A single glutamate, the only charged residue on the strands of an otherwise largely hydrophobic site, marked the surface addressed on this lysozyme inhibitor from Rhodobacterales.

The target sequence, possibly one domain of the protein: MKYALTLLTLAGTPAVAQTLDLACTGTAPDWSLTLNGETVEFDYRRTSDLTLMLDTPAVGEAAPRALTLIGRGDSAILILEKTDACRFGTDAGGYDAMVLTQRGETPVLLTGCCLS

The starting minibinder, of 74 residues: MKEVEVNIYYIKDKELKLLSSRRLPIGEKLEINDELIEEYGVPPLDVEFEDKDVYIVVVKLEDGYLIVQYRKVS

The predicted pose of the binder on its target:
């Protein structure tokens, strides 16, 4: 039996189904966003229900990551990069957060922090 | 005829700039022009549209980020 090599692929396969849960906020202007599994609630001027559709790392890099969030009549791109500046007493690192969205004719960039 | 909206954003110091906004027929290849490459330090990109409702490319630059967003219009 010389097919044990087919099992070497297991070295890279364990426990790949990991969700990222986030609570994000910012000020000036005020906004908030929660991610729970693929379900997103985004609050900026109004509350929107969005779904995580894409998780895109920067080309050739592990960070930042852009999460594409799509709902009915609404969309946003949440851009995340780990930073020590967004830690608030948790052992998990925080993320510098930017939200690119359009609520009218002009696109808007919101900034803040996410905690996982 | 279905179109794709292609937006190119530049982010630096947490400020947003829309560099380009175009509508193209689905299947047309986007080429990044030499002025964007030189002015913003964009590396050569060869981006072809996929058959999806939305697509995004994120590029980390020396002093900021470039986001190329594609979405189907209609």
């Amino acid at each position: 039996m010389k097919y044990a090599l087919t099992l070497l692929t297991l070295a890279g396969t364990p426990a790949v189904a990991q969700t990222l849960d986030l609570a994000c906020t910012g000020t000036a202007p005020d906004w908030s966003l929660t991610l729970n599994g693929e379900t997103v609630e985004f609050d900026y001027r109004r509350t929107s229900d969005l779904t995580l559709m894409l998780d895109t790392p920067a080309v050739g890099e592990a960070a930042p990551r852009a999460l594409t969030l799509i709902g009915r009549g609404d969309s946003a791109i949440l851009i995340l990069e780990k930073t020590d500046a967004c830690r608030f007493g948790t052992d998990a690192g925080g993320y510098d957060a930017m939200v690119l969205t359009q609520r009218g004719e002009t696109p808007v960039l919101l900034t803040g922090c996410c905690l996982s | 005829m279905k179109e794709v909206e292609v937006n190119i954003y530049y982010i630096k110091d947490k400020e947003l700039k829309l560099l380009s906004s175009r509508r193209l027929p689905i299947g047309e290849k986007l080429e990044i022009n030499d002025e964007l490459i030189e002015e913003y330090g964009v590396p050569p990109l060869d981006v072809e549209f996929e058959d999806k409702d939305v697509y995004i490319v994120v590029v980390k630059l020396e002093d900021g980020y470039l986001i190329v967003q594609y979405r189907k219009v209609s």

All structures and binding outcomes were computed, and none had experimental support. Each candidate was made from the baseline, the best design up to that point, and its substitutions were kept only if it ranked higher.

The first candidate was Y9F+I56E+Q69E. Binder Y9 had rested on target L100 and P107, I56 on target T56 and I77, and Q69 on target I77. The candidate was predicted to bind more loosely. F9 kept its contacts, while E56 left I77 and hydrogen-bonded to target T68. Two carboxylates near a hydrophobic patch probably cost too much to desolvate.

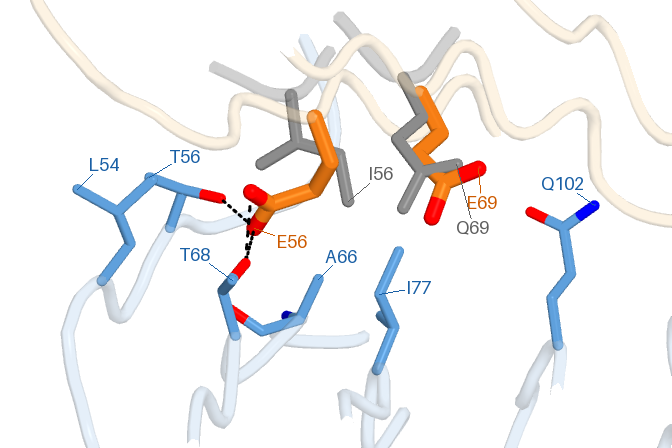
I56E+Q69E near target T56, T68 and I77, with old side chains gray, new ones orange and target residues blue. Dashes in these pictures mark polar contacts in a single prediction; the text goes by what most predictions agree on, which may be fewer bonds.

Y9F+L16A paired the same phenylalanine with a shortening of binder L16, which had touched target L100, P107, V108 and L109. The modelled hold was neither tighter nor looser. A16 reached only L109, so neither the full leucine nor the tyrosine hydroxyl appeared essential.

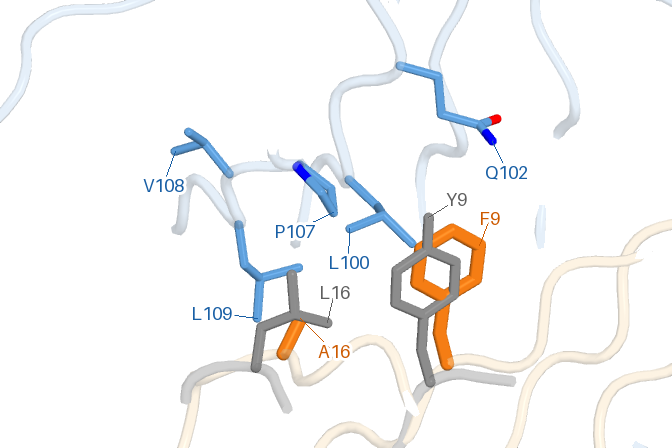
Y9F+L16A beside target L100, P107, V108 and L109.

L16Y+Y65H enlarged that leucine and replaced binder Y65, which had lain against target P64 and M98 and hydrogen-bonded to the site's glutamate, E81. In prediction, it ranked far below the baseline. No reliable pose emerged, and either substitution could have been responsible.

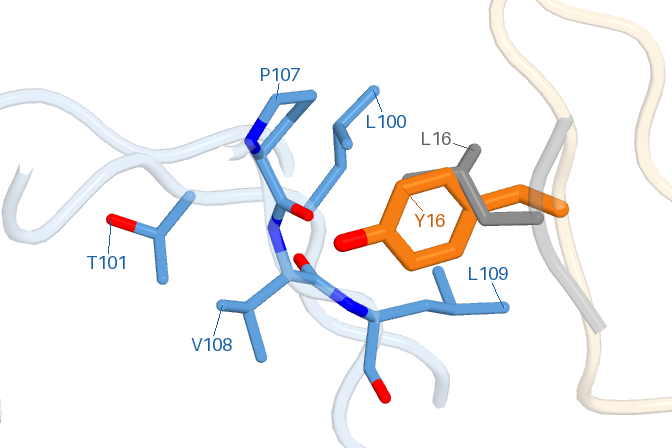
L16Y laid onto the earlier pose, near target L100, P107 and L109.

I11S altered a binder isoleucine seated on target M98 and L109. This candidate was predicted to bind far more loosely, and it could not be placed with confidence. A small polar serine presumably could not cover those nonpolar side chains.

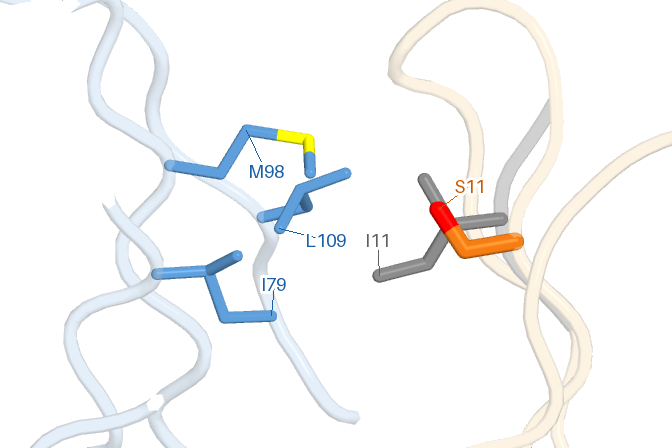
I11S near target I79, M98 and L109.

D34E lengthened a residue in the binder's helix that had no lasting target contact. The computed hold stayed about the same. E34 also remained outside the interface, which probably explained the indifference.

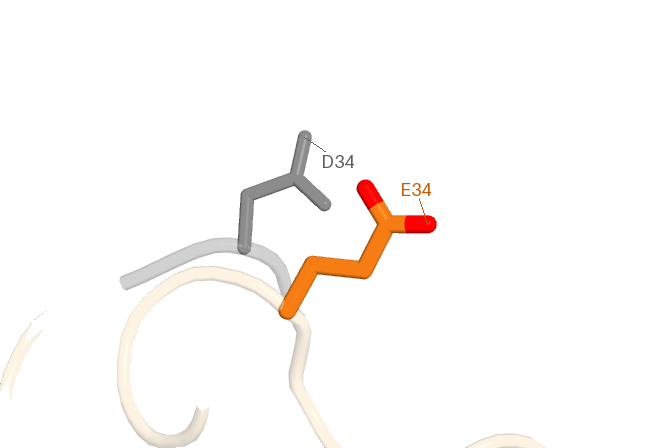
D34E, with the old binder laid onto the new pose and no target residue close enough to draw.

L16E+Y65V again changed the binder's leucine over target L100 and its tyrosine beside target E81. The expected rank fell far below the baseline, with no dependable pose. A charge on a nonpolar patch and the loss of the tyrosine were both plausible causes.

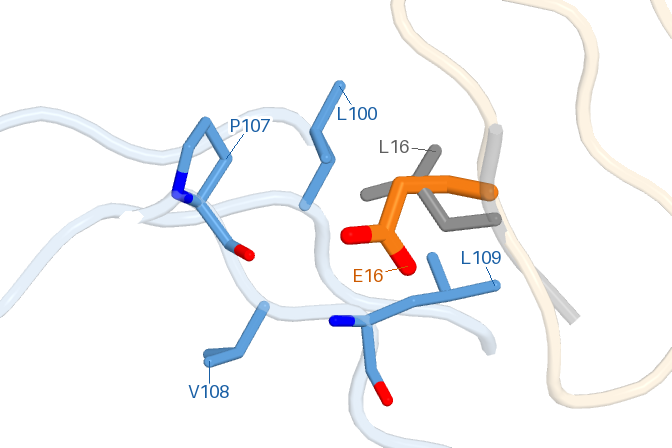
L16E near target L100, P107, V108 and L109.

I56Y+V57F+V58W put three aromatics on the binder's third strand. I56 had touched target T56 and I77, V57 had grazed target V59, and V58 had met target A58 while sharing a backbone hydrogen bond with that V59. Predicted binding was far looser. W58 spread over target P57, A58 and P64 through A66, but the backbone bond disappeared. The combined bulk may have disturbed the pairing of the chains.

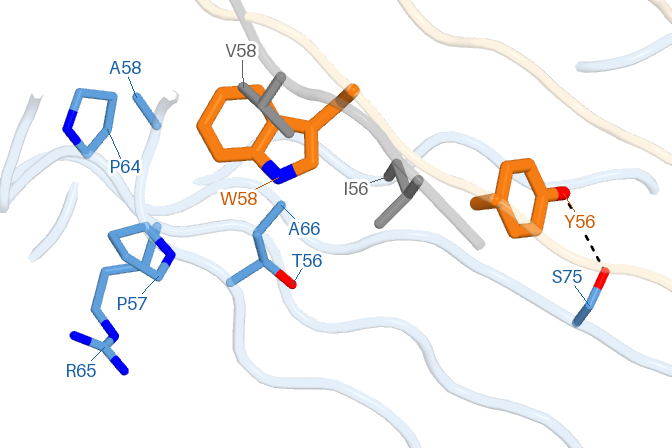
I56Y+V58W among target T56, P57, A58, P64, R65 and A66.

Y65A removed only the binder's phenol ring, the partner of target P64, M98 and E81. The modelled hold became far looser, and no credible pose remained. Ring packing and the bond to E81 probably formed an anchor, whose loss could also account for both earlier candidates lacking Y65.

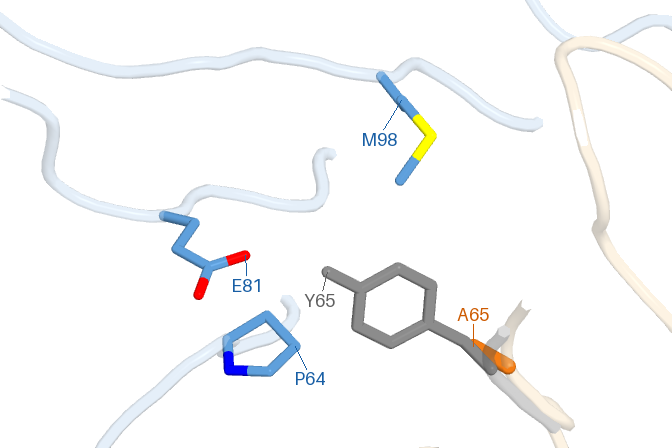
Y65A beside target P64, E81 and M98.

In D53E+I56P+V68I, only binder I56 had made steady contacts, with target T56 and I77. The candidate ranked above the baseline in predicted binding and replaced it. P56 sat on target A66 and I77, while binder V54 gained target I70 and binder Y55 gained target L54. Compact, nonpolar proline may have seated the strand better, although its contribution was not isolated.

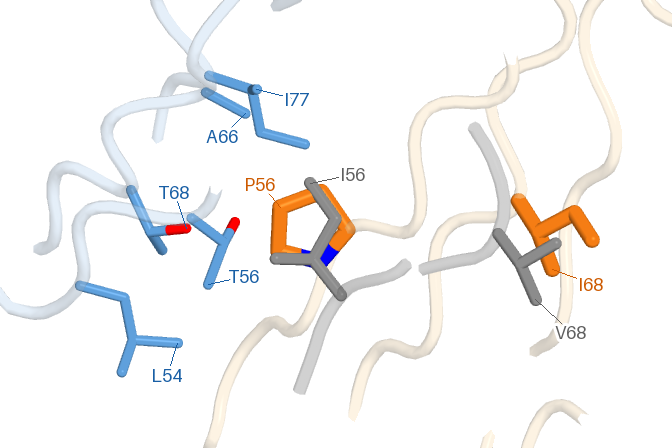
I56P+V68I near target T56, A66, T68 and I77.

D46E+V54L changed a binder loop residue without steady contacts and a valine lying on target T68 and I70. This design was predicted to bind more tightly and became the baseline. Binder L54 now also reached target I77, binder K14 met target F88, and binder R71 hydrogen-bonded to target S75. Since E46 stayed unengaged, the leucine's longer reach was the likelier cause.

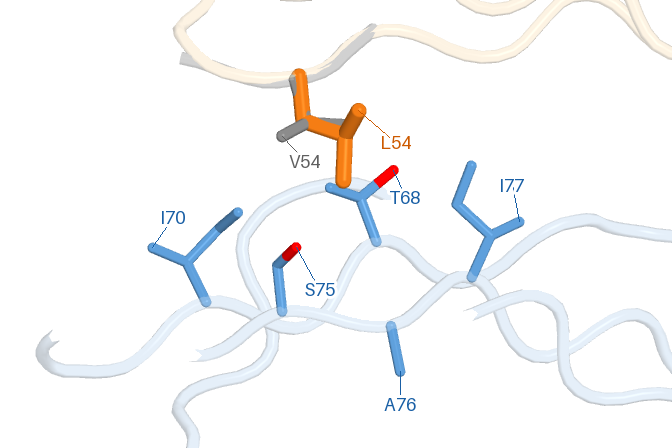
V54L against target T68, I70 and I77.

L54H+R71M replaced that leucine and the binder arginine bonded to target S75 and Q102. The computed hold was far looser. H54 retained only target I70, and M71 merely brushed Q102. Lost packing and lost hydrogen bonds may both have contributed.

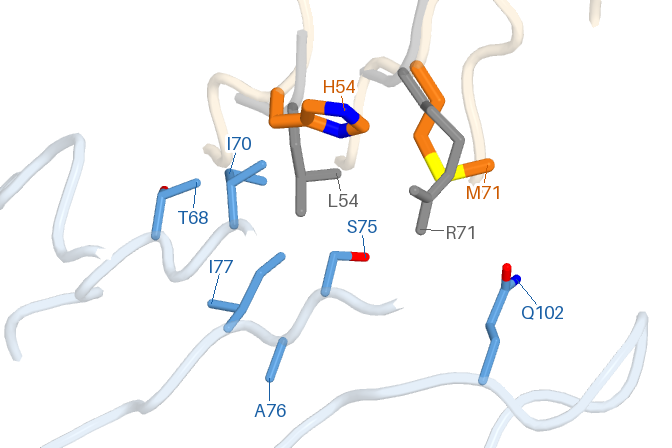
L54H+R71M near target I70, S75, I77 and Q102.

D13N+E48D involved two binder loop residues, the first skimming target F88 and T111 and the second lacking a steady partner. Its predicted rank was below the baseline. Neither new residue engaged the target, and binder K14, K52 and R71 lost target F88, L54 and S75, respectively. The effect seemed indirect.

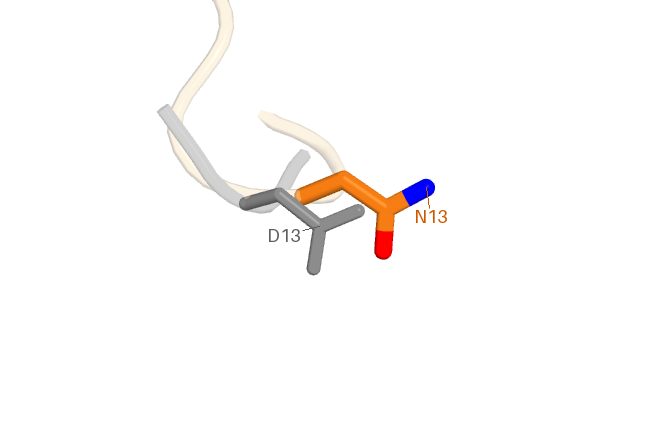
D13N, with no target residue close enough to draw.

Y9M+L16Y+Q69L changed both binder residues covering target L100 and P107, along with the glutamine on target I77. The candidate was expected to bind far more loosely. No trustworthy pose was available to explain why, though losing the ring at position 9 or crowding at 16 was plausible.

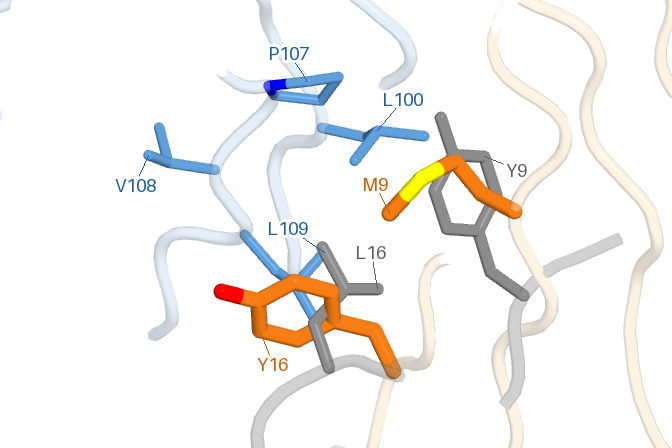
Y9M+L16Y near target L100, P107, V108 and L109.

D13N+K52N+V58L altered the binder's aspartate near target F88, its lysine on target L54 and its valine on target A58. The modelled hold loosened. L58 kept the backbone bond and touched more of the target, but binder L54 slipped off target T68 and I70, and N52 had no steady partner. Those losses apparently outweighed the added packing.

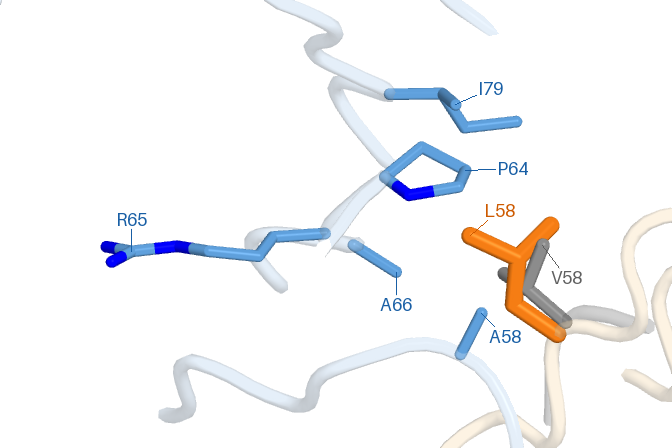
V58L among target A58, P64, R65, A66 and I79.

Y9L+L45N replaced the binder's ring on target L100 and P107 and a loop leucine that had just reached target V59. In prediction, it ranked far below the baseline. L9 kept the same partners, yet binder K14, K52 and L54 each lost contacts. Leucine may have been a poor substitute for a flat ring, or N45 may have unsettled its loop.

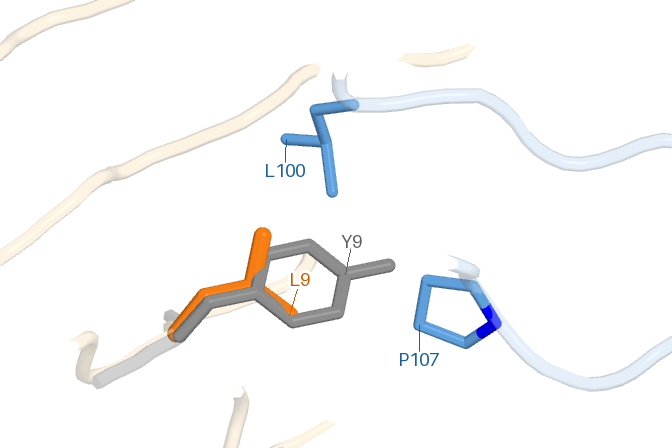
Y9L beside target L100 and P107.

S21K changed a residue on the binder's second strand with no persistent target contact. It was predicted to bind more tightly and was carried into the baseline. K21 made no steady contact either, so the contacts did not explain the gain.

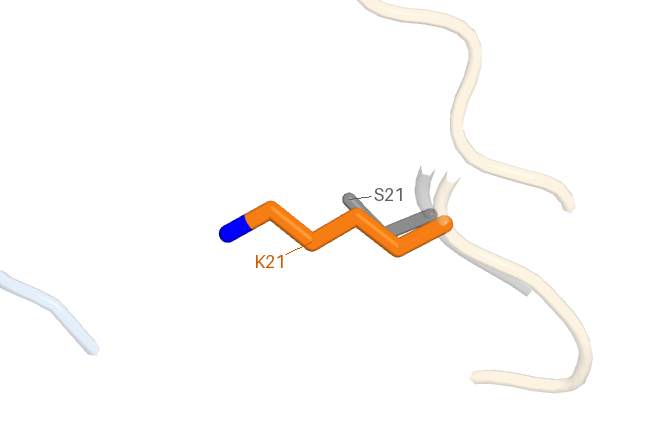
S21K, with no target residue close enough to draw.

K52V shortened the binder lysine lying against target L54. The computed hold became far looser. V52 lost that contact, and the binder's own L54 came away from target T68, I70 and I77. A beta-branched residue in this loop may have displaced the adjoining strand.

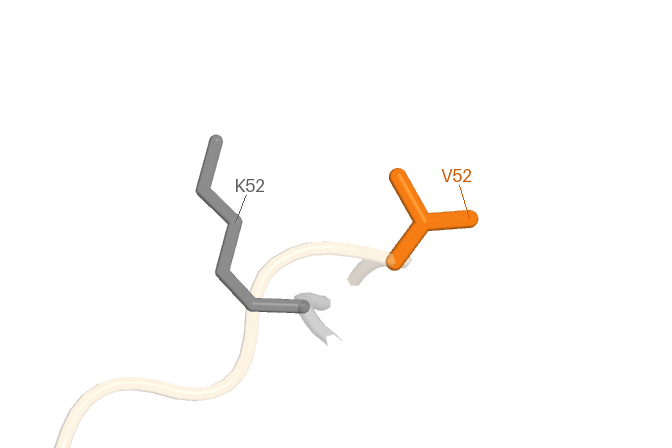
K52V, with the old binder laid onto the new pose and no target residue close enough to draw.

The best design carried S21K+D46E+D53E+V54L+I56P+V68I. It had a confidently modelled interface and ranked far above the start in predicted binding.

Its sequence: MKEVEVNIYYIKDKELKLLSKRRLPIGEKLEINDELIEEYGVPPLEVEFEDKELYPVVVKLEDGYLIIQYRKVS

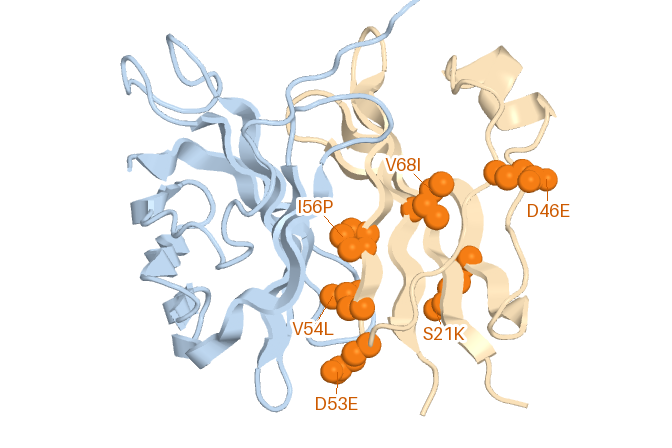
The final complex, with the target pale blue, the binder pale orange and side chains differing from the start as orange spheres.

The predictions favored a binder that covered the target's hydrophobic strands and added a few well-placed polar bonds. Single substitutions gave the clearest support to binder Y65, with its ring on target P64 and M98 and its hydroxyl at E81; to nonpolar I11 on target M98 and L109; and to long-chained K52 on target L54. Lysine was also preferred to serine at binder position 21, for no evident reason.

Less certainly, because these changed in groups, the predictions favored binder leucine at 54 and proline at 56 around target I77, valine at 58 with its backbone bond to target V59, an aromatic ring at 9, and arginine at 71 beside target S75. Binder position 16 accepted leucine or alanine. They disfavored trimming the anchors, placing carboxylates against nonpolar patches, and loading the third strand with bulky side chains, even when the bulk added contacts.